# Tracing mutations in an antibody Fv against an Hpt domain-containing protein

The target is an Hpt domain-containing protein from uncultured Desulfovibrio sp.

Target sequence: MGEHFLDVKEALPRVGGNETLYRKLLGTFMEDERETAVQVEGALRNDDRDTAWKLVHNLKGAAANLGAKPLASAAFELEMAIRAGADTAALLGRFSRTLTDTLVAMATYRSA

Starting Fv, with the heavy chain (HC) and light chain (LC) each numbered sequentially: VH: QVQLQQPGAELVKPGASVKLSCKASGYTITRHVMHWVKQRPGRGLEWIGRISSFDGVAAYNEKFKSKATLTVDKPSSTAYMALSSLTSADSAVYYCARLPNGGKNKMDYWGQGTTLTVSS VL: QAVVTQESALTTSPGETVTLTCRSSTGAVTTGNNANWVQEKPDHLFTGLIGGTSNRAPGVPARFSGSLIGDKAALTITGGQTEDEAIYFCALIGVSGTVFGGGTKLTVL

In silico complex, binder last:
């Protein structure tokens, strides 16, 4: 279940197999991105597509590097809709749920 | 007050290129998407493309990919559309527009349009 | 290569309710298409009415409403007035592009 949200096997080589460093990077991501879905929603409600795009774009890159593939995919779809001026409501919902589940998987891995 | 200012008219010869301007004032251009639209008499509205002013990335209607190039100059708050290899089929009114996106500021804004005439 | 189809013309009378529709050739219109309705009056006077399927722009009379009806976007004018005589365009905004419909000429007699 957690493996669906976090592909450690793909990501760990990017830090030279250093599991202690990888766990630290997961912790930093969790602290930095905990409120990101709420911040994106607020930015979109205020017609601040620049801020919304930056938040989602940065999260997408970090998530991909850490092996959080479903989250990176949800962020990509949301980023494209923001860039297009298309509706974002359903994509934001999926992004928010995927972020929540990814953070749980990261926390589980860090505790193990 | 939000305004999109366009030149009223442009007269060009076939085969030439033209760069149409759309100066935005009264809002932060980087927070919004700018659309470009073609209107010929009796033919309705054709979407040419959009540009995301915050990252400068444009997307185009396939019909216009080899015809139009969209750019934004952030310091002057001006969007541009370059049209190349002009023919009489390019004679039209061209609008820049900021369309509503469902956010807090739900107003659309349209430029007054530039009438482009391609004639010898 | 989506095609957006609207009624070419509709006739109504003052006080009547009329509904304009907007259909996509690629499938059902959803909220993801961010349907927009724009009114054109003489001398290329464009006024945005509805964005995001149903969100009325500030200053637009309450008689204008946007919705989804079946597979289509819809603009409903409840209690139409003579000044509502105009051409109405829908636009569907998607990730791959925006498509305008051909416009509906509304006549109020």
């Amino acid at each position: 279940m957690g493996e669906h949200f976090l592909d450690v096997k793909e990501a760990l080589p990017r830090v030279g197999g250093n599991e202690t460093l990888y766990r630290k990077l997961l912790g930093t991501f969790m602290e930095d991105e905990r409120e990101t879905a709420v911040q994106v929603e607020g930015a979109l409600r205020n017609d601040d597509r620049d801020t919304a795009w930056k938040l989602v774009h940065n999260l997408k890159g970090a998530a991909a590097n850490l092996g959080a593939k479903p989250l990176a995919s949800a962020a990509f779809e949301l980023e494209m809709a923001i860039r297009a001026g298309a509706d974002t409501a359903a994509l934001l919902g999926r992004f928010s749920r995927t972020l929540t589940d990814t953070l749980v998987a990261m926390a589980t891995y860090r505790s193990a | 007050q939000v305004q999109l200012q366009q030149p009223g008219a442009e007269l060009v010869k076939p085969g030439a290129s033209v760069k149409l301007s759309c100066k935005a004032s009264g809002y932060t251009i980087t927070r919004h998407v700018m659309h470009w639209v073609k209107q010929r008499p009796g033919r309705g509205l054709e979407w040419i493309g959009r540009i995301s002013s915050f990252d400068g990335v444009a997307a185009y209607n396939e019909k216009f990919k080899s015809k139009a190039t969209l750019t934004v100059d952030k310091p002057s708050s001006t969007a541009y559309m370059a049209l190349s290899s002009l023919t009489s089929a390019d004679s039209a009114v061209y609008y820049c527009a900021r369309l509503p996106n469902g956010g807090k500021n739900k107003m659309d804004y349209w430029g007054q349009g530039t009438t482009l005439t391609v004639s010898s | 290569q989506a095609v957006v189809t609207q009624e070419s013309a509709l006739t109504t009378s003052p006080g009547e309710t009329v509904t304009l529709t907007c259909r996509s050739s690629t499938g059902a219109v959803t909220t993801g298409n961010n349907a927009n309705w724009v009114q054109e009056k003489p001398d290329h006077l464009f006024t945005g009415l509805i964005g995001g399927t149903s969100n009325r722009a500030p200053g637009v009379p309450a008689r204008f409403s946007g919705s989804l009806i079946g597979d289509k976007a819809a603009l409903t004018i409840t209690g139409g007035q003579t000044e509502d005589e105009a051409i109405y365009f829908c636009a569907l905004i998607g990730v791959s592009g925006t498509v305008f419909g051909g416009g509906t000429k509304l006549t109020v007699l």

Every structure and every shift in binding described here comes from prediction, not measurement.

## Round 1: HC p.Val33Trp + HC p.Asp55Lys

Modeling suggests that this pair costs the binder much of its affinity, so the starting design remains the reference, the design to beat. HC Val33, in CDR-H1, lies at the edge of contact with target Arg49, Ile82, Arg83 and Gly85. HC Asp55, in CDR-H2, rests against target Trp53 and forms a salt bridge with Arg83.

The variant cannot be placed reliably on the target, so any explanation is an inference. Tryptophan may overfill the space around the valine, and lysine would set a positive charge against a positive arginine.

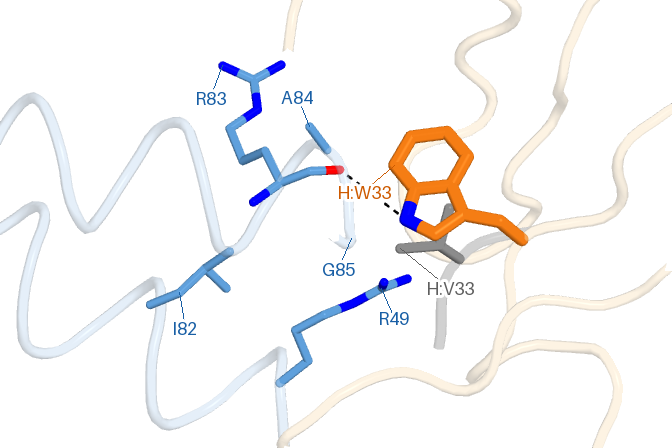
HC p.Val33Trp, with the old side chain in gray, the new one in orange, and target Arg49, Ile82, Arg83, Ala84 and Gly85 in blue. Dashes in these pictures mark polar contacts in a single prediction; the text follows the consensus of the predictions, so the two can differ.

## Round 2: HC p.Arg31Asn + HC p.Arg50Lys

These mutations presumably make the binder far inferior to the reference, and neither is kept. HC Arg31, in CDR-H1, forms a salt bridge with target Asp48 and a hydrogen bond to the Asn46 backbone. HC Arg50, in CDR-H2, leans on target Ala84.

No dependable complex emerges for the variant. Neutral asparagine cannot supply the salt bridge, and lysine keeps arginine's charge without its broad, flat tip. Either could contribute.

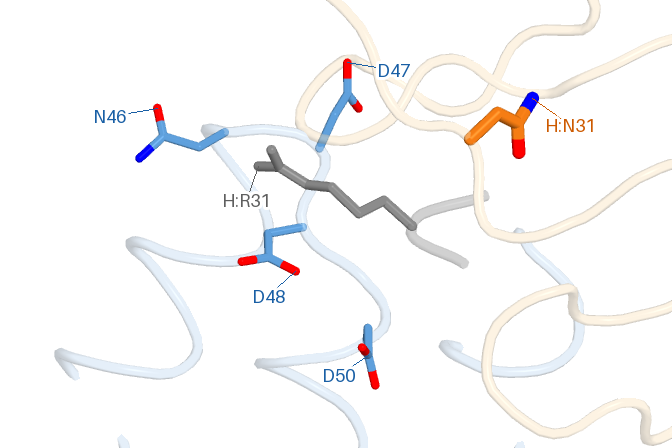
HC p.Arg31Asn, overlaid on the reference pose beside target Asn46, Asp47, Asp48 and Asp50.

## Round 3: HC p.Arg31Lys + HC p.Arg50Leu + LC p.Thr31Tyr

Applied to the reference, this trio is predicted to disfavor binding strongly and is dropped. The new contacts are uncertain. Lysine at HC 31 could still pair with target Asp48, which shifts suspicion to the other mutations. Leucine removes charge and reach from HC 50 beside target Ala84, while tyrosine adds bulk in CDR-L1, where LC Thr31 only grazes target Asp87.

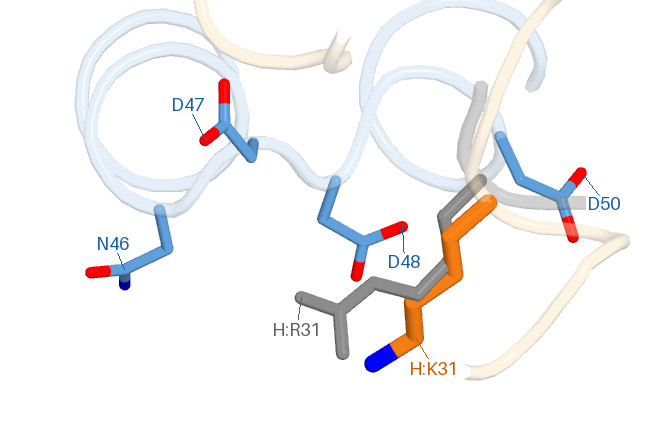
HC p.Arg31Lys, overlaid on the reference pose with target Asn46, Asp47, Asp48 and Asp50.

## Round 4: HC p.Phe54Trp + LC p.Gly94Ser

This pair probably leaves the binder holding the target more tightly in the model, and the variant becomes the reference. HC Phe54, in CDR-H2, lies against target Arg49, Asp50, Trp53 and Ile82, and tryptophan trades Ile82 for Arg83. Its larger ring may better cover this surface spanning two helices.

Nearby, HC Ser52 now hydrogen-bonds to the side chain of target Arg83 instead of its backbone. HC Asp55 leaves target Trp53, and HC Arg31 loses its bond to target Asn46. LC 94, in CDR-L3, only skims target Ala84 and Ala86 before and after, although its contribution cannot be separated from the tryptophan's.

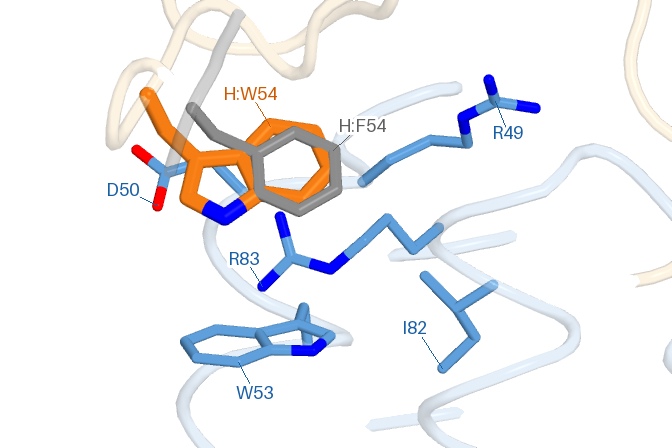
HC p.Phe54Trp among target Arg49, Asp50, Trp53, Ile82 and Arg83.

## Round 5: HC p.Val33Glu + HC p.Lys104Gln

With these mutations, the binder's modeled hold loosens greatly, and the reference stands. HC Val33 now rests on target Arg49, whereas HC Lys104, in CDR-H3, has no consistent partner.

Glutamate beside an arginine looks attractive, yet the variant finds no convincing position. Burying a charge is costly unless its partner is precisely placed. Together with round 1, this hints that HC 33 suits a compact, nonpolar side chain.

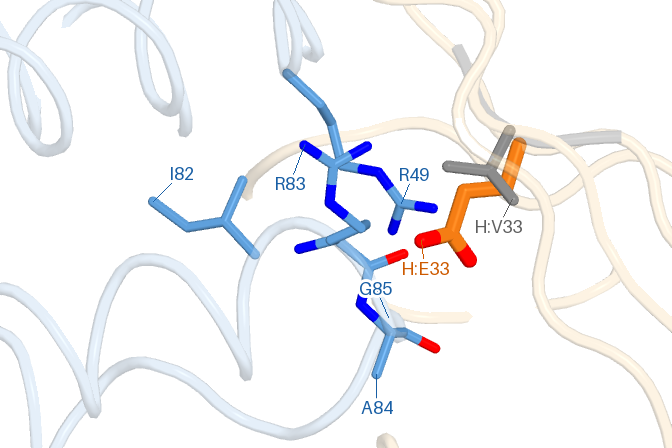
HC p.Val33Glu, superimposed on the reference pose near target Arg49 and Ile82 through Gly85.

## Round 6: HC p.Lys106Asp + LC p.Gly32Arg

Once this pair is in the sequence, affinity is expected to be much lower, so it is discarded. In the reference, HC Lys106 of CDR-H3 forms a salt bridge with target Asp47, and LC Gly32 of CDR-L1 brushes target Ala86 and Asp87.

The variant's contacts cannot be read with confidence. The new aspartate may repel target Asp47, and arginine may be too large for the glycine's place, despite the acid nearby.

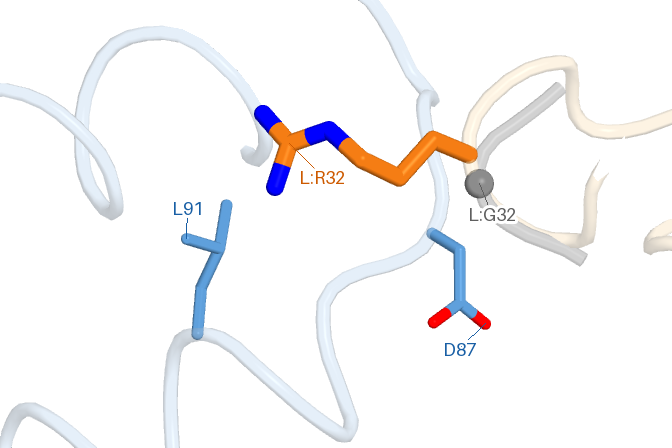
LC p.Gly32Arg, superimposed on the reference pose with target Asp87 and Leu91.

## Round 7: HC p.Arg31Lys + HC p.Gly103Leu

Modeling suggests that the binder gains affinity with these mutations, and both enter the reference. HC Lys31 preserves the salt bridge to target Asp48 and a backbone hydrogen bond with Arg49, while adding packing and a backbone bond with Asp50. In CDR-H3, HC Leu103 reaches target Asp47, where glycine had no stable contact.

Both could help by extending the interface around this acidic stretch. The same lysine appeared in round 3, which shows why a setback for a combination should not condemn each of its members.

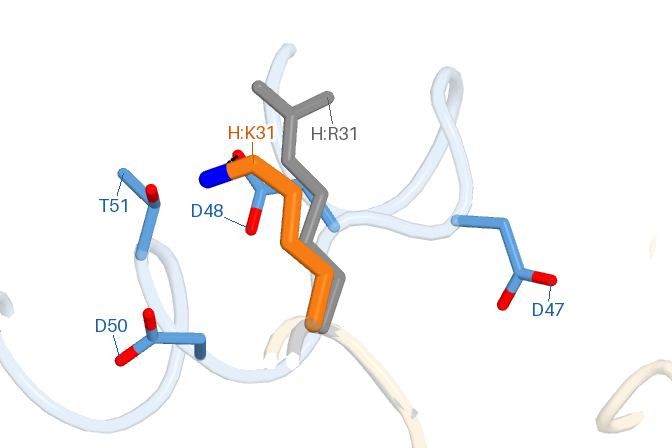
HC p.Arg31Lys beside target Asp47, Asp48, Asp50 and Thr51.

## Round 8: HC p.Pro100Leu + LC p.Gly32Leu

In predicted binding, these leucines make the design far inferior to the reference, and they are set aside. HC Pro100, in CDR-H3, hardly meets target Asp47 and Arg49, whereas leucine presses on Asp47. LC Leu32 makes only glancing contact with target Asp87 and Ala90.

Elsewhere, HC Lys31 loses its packing and backbone bond with target Asp50, and HC Leu99 replaces HC Asn101 against target Gly85. The added bulk may displace the loops, but these modest shifts do not explain so large a loss.

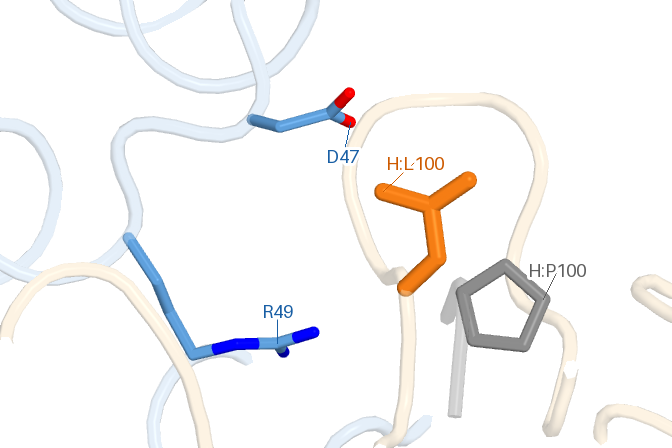
HC p.Pro100Leu next to target Asp47 and Arg49.

## Round 9: LC p.Asn34Tyr + LC p.Ile93Lys

Introduced into the reference, this pair is computed to disfavor binding heavily and is not retained. LC Asn34, in CDR-L1, hydrogen-bonds to the backbone of target Gly85 and lies against Ala86 and Asp87. LC Ile93, in CDR-L3, covers target Gly85 and Ala86.

The variant has no trustworthy placement. The small residues of this target loop allow a close approach, so tyrosine may crowd out the hydrogen bond, while lysine would bring charge to a nonpolar contact.

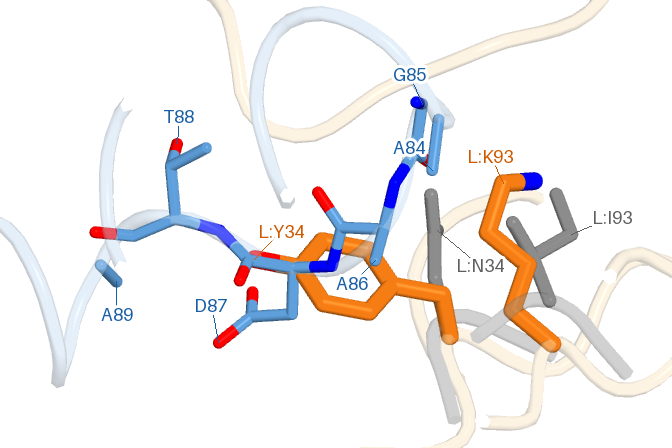
LC p.Asn34Tyr + LC p.Ile93Lys, overlaid on the reference pose along target Ala84 through Ala89.

## Round 10: HC p.Leu103Lys + LC p.Asn34Met

These mutations probably leave the binder attached much less tightly, according to the prediction, and the reference is unchanged. They replace the HC leucine resting on target Asp47 and the LC asparagine bonded to target Gly85, and no clear binding mode results.

Methionine cannot reproduce the amide's hydrogen bond, a plausible weakness shared with the much longer tyrosine of round 9. Any attraction between HC Lys103 and target Asp47 appears insufficient to compensate.

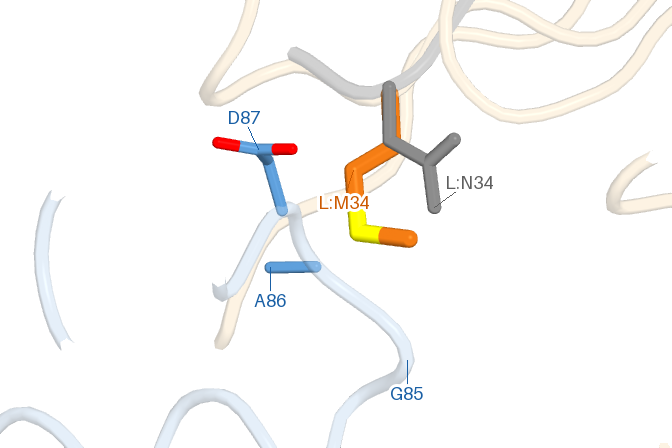
LC p.Asn34Met, overlaid on the reference pose by target Gly85, Ala86 and Asp87.

## Round 11: HC p.Ser52Lys + HC p.Leu103Gln + LC p.Ser94Lys

With this trio, the predicted grip loosens sharply, so none is carried forward. The antibody adopts a different pose. HC 52 abandons its hydrogen bond and packing with target Arg83 to lie on Val38 and pair with Glu41. LC Lys94 pairs with target Glu31, and HC Gln103 exchanges packing on target Asp47 for faint contacts nearby.

Long, positive side chains may not fit where the serines sat, particularly beside target Arg83. New salt bridges mean little if the established interface is given up.

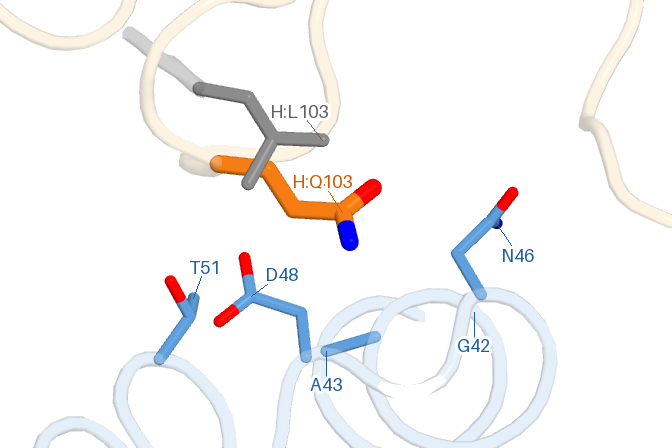
HC p.Leu103Gln, with the reference binder laid onto the new pose near target Gly42, Ala43, Asn46, Asp48 and Thr51.

## Round 12: HC p.Pro100Ala + LC p.Gly32Ala

Once these alanines are in place, predicted affinity is higher, and the variant becomes the reference. LC Ala32 settles against target Asp87, which glycine only brushed. HC Ala100 stays as marginal as proline, but its neighbors engage. HC Leu99 meets target Arg49, the HC Asn101 backbone bonds to target Asp47, and HC Gly102 forms a backbone-to-backbone bond with target Leu44. Meanwhile, HC Lys31 lets go of target Asp50, and HC Ser52 loses its packing against target Arg83.

Removing proline's ring may let CDR-H3 relax onto the target. These are the positions mutated in round 8, so the contrast suggests that size matters at one or both.

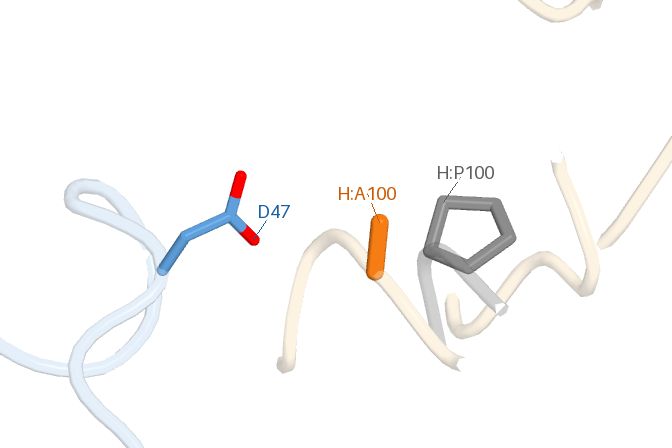
HC p.Pro100Ala near target Asp47.

## Round 13: HC p.Thr30Ser + HC p.Lys106Thr + HC p.Asp108Ser

Modeling suggests a gain in affinity from this trio, which joins the reference. Direct contacts do not explain it. HC 30, in CDR-H1, only skims target Asp50 in either form, and HC 106 and HC 108, in CDR-H3, have no persistent target contact in either design.

Elsewhere, HC Arg98 gains a salt bridge to target Asp47, and HC Lys31 recovers target Asp50. HC Arg50 and HC Asn105 lose bonds to the backbones of target Arg83 and Gly85, respectively, and HC Leu103 leaves target Ala89. One possibility is that removing nearby charges frees HC Arg98 to face the target.

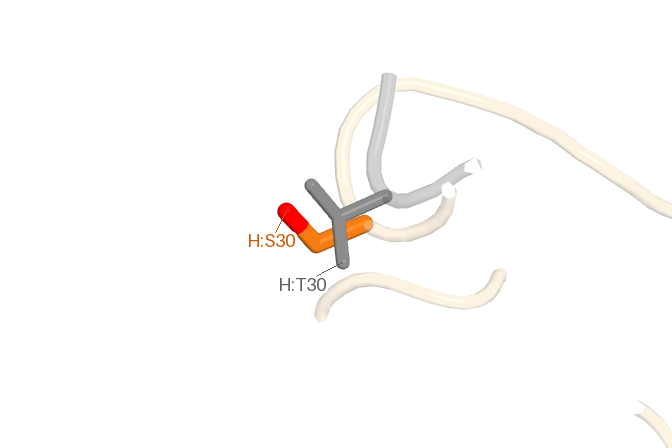
HC p.Thr30Ser, with no target residue close enough to be drawn.

## Round 14: HC p.Leu99Glu + HC p.Ala100Ile

For binding, this pair presumably makes the design far inferior to the reference, and it is rejected. HC Leu99 lies against target Arg49 and Gly85, while HC Ala100 scarcely reaches target Asp47 and Arg49.

The variant yields no reliable complex. As in round 5, glutamate may be a poor substitute for nonpolar packing against target Arg49. Branched isoleucine may also crowd the loop.

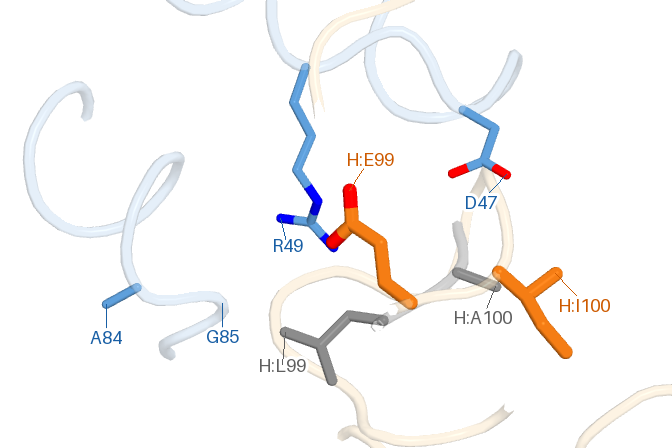
HC p.Leu99Glu + HC p.Ala100Ile, superimposed on the reference pose with target Asp47, Arg49, Ala84 and Gly85.

## Round 15: HC p.Trp54Phe + HC p.Ala100Tyr + HC p.Leu103Gly

Applied to the reference, these mutations are predicted to disfavor binding markedly and are not adopted. HC Phe54 touches the same target residues as tryptophan, and HC Tyr100 now presses on target Asp47. HC Gly103 gives up most of the contact that leucine makes by this stage with target Leu44 and Arg45.

HC Gly102 also loses its backbone bond with target Leu44, while target Arg83 loses packing from HC Val33 and a hydrogen bond from HC Ser52. Bulk at HC 100 again accompanies a loss, though the two reversions may share responsibility.

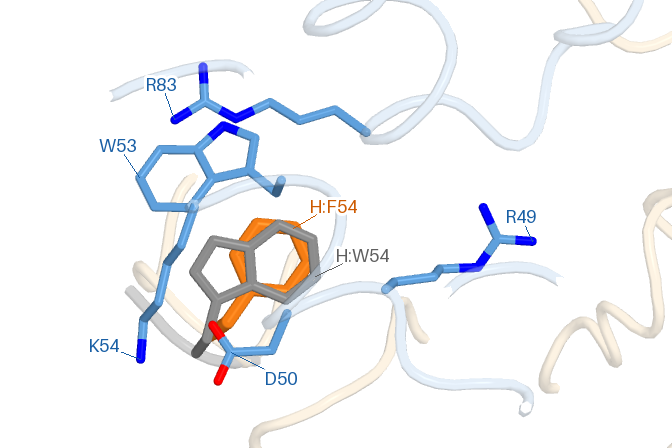
HC p.Trp54Phe among target Arg49, Asp50, Trp53, Lys54 and Arg83.

## The resulting design

The best design is the reference from round 13, predicted to bind far better than the start. It carries HC p.Thr30Ser + HC p.Arg31Lys + HC p.Phe54Trp + HC p.Pro100Ala + HC p.Gly103Leu + HC p.Lys106Thr + HC p.Asp108Ser + LC p.Gly32Ala + LC p.Gly94Ser, and its interface is modeled with confidence.

Final sequence: VH: QVQLQQPGAELVKPGASVKLSCKASGYTISKHVMHWVKQRPGRGLEWIGRISSWDGVAAYNEKFKSKATLTVDKPSSTAYMALSSLTSADSAVYYCARLANGLKNTMSYWGQGTTLTVSS VL: QAVVTQESALTTSPGETVTLTCRSSTGAVTTANNANWVQEKPDHLFTGLIGGTSNRAPGVPARFSGSLIGDKAALTITGGQTEDEAIYFCALISVSGTVFGGGTKLTVL

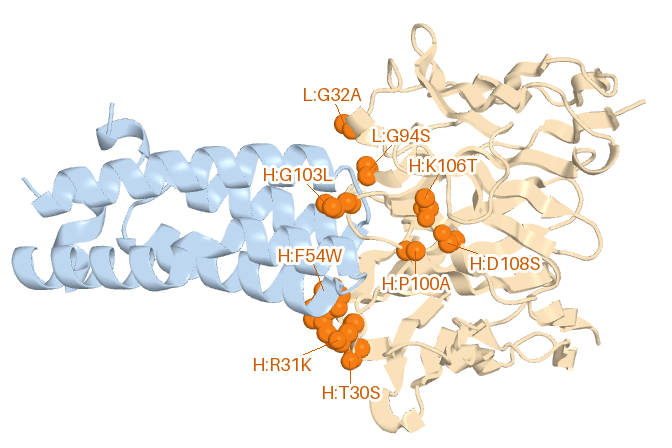
The whole final complex, with the target in pale blue, the binder in pale orange, and side chains that differ from the start as orange spheres.

## What this target wants from a binder

The predictions favor matched charges around two neighboring patches. On the first, target Asp47 and Asp48 take positive partners at HC 98 and HC 31, while nonpolar side chains at HC 99 and HC 103 cover target Arg49, Leu44 and Arg45. On the second, target Arg83 takes an acid at HC 55, a small hydrogen-bonding residue at HC 52 and compact valines at HC 33 and HC 57. A large aromatic at HC 54 spans both patches.

Along target Met80 through Thr88, the favored design keeps arginine at HC 50, hydrogen-bonding asparagines at LC 34 and HC 105, and nonpolar residues at LC 93 and LC 95. Alanine appears to suit HC 100 and LC 32, and small neutral residues are accommodated at HC 106 and HC 108.

The predictions argue against bulk at HC 33, HC 100 and LC 32, glutamate in place of nonpolar packing on target Arg49, lysine facing target Arg83, and replacement of HC Arg50 or LC Asn34. Because every round combines mutations, each of these single-position preferences remains an inference.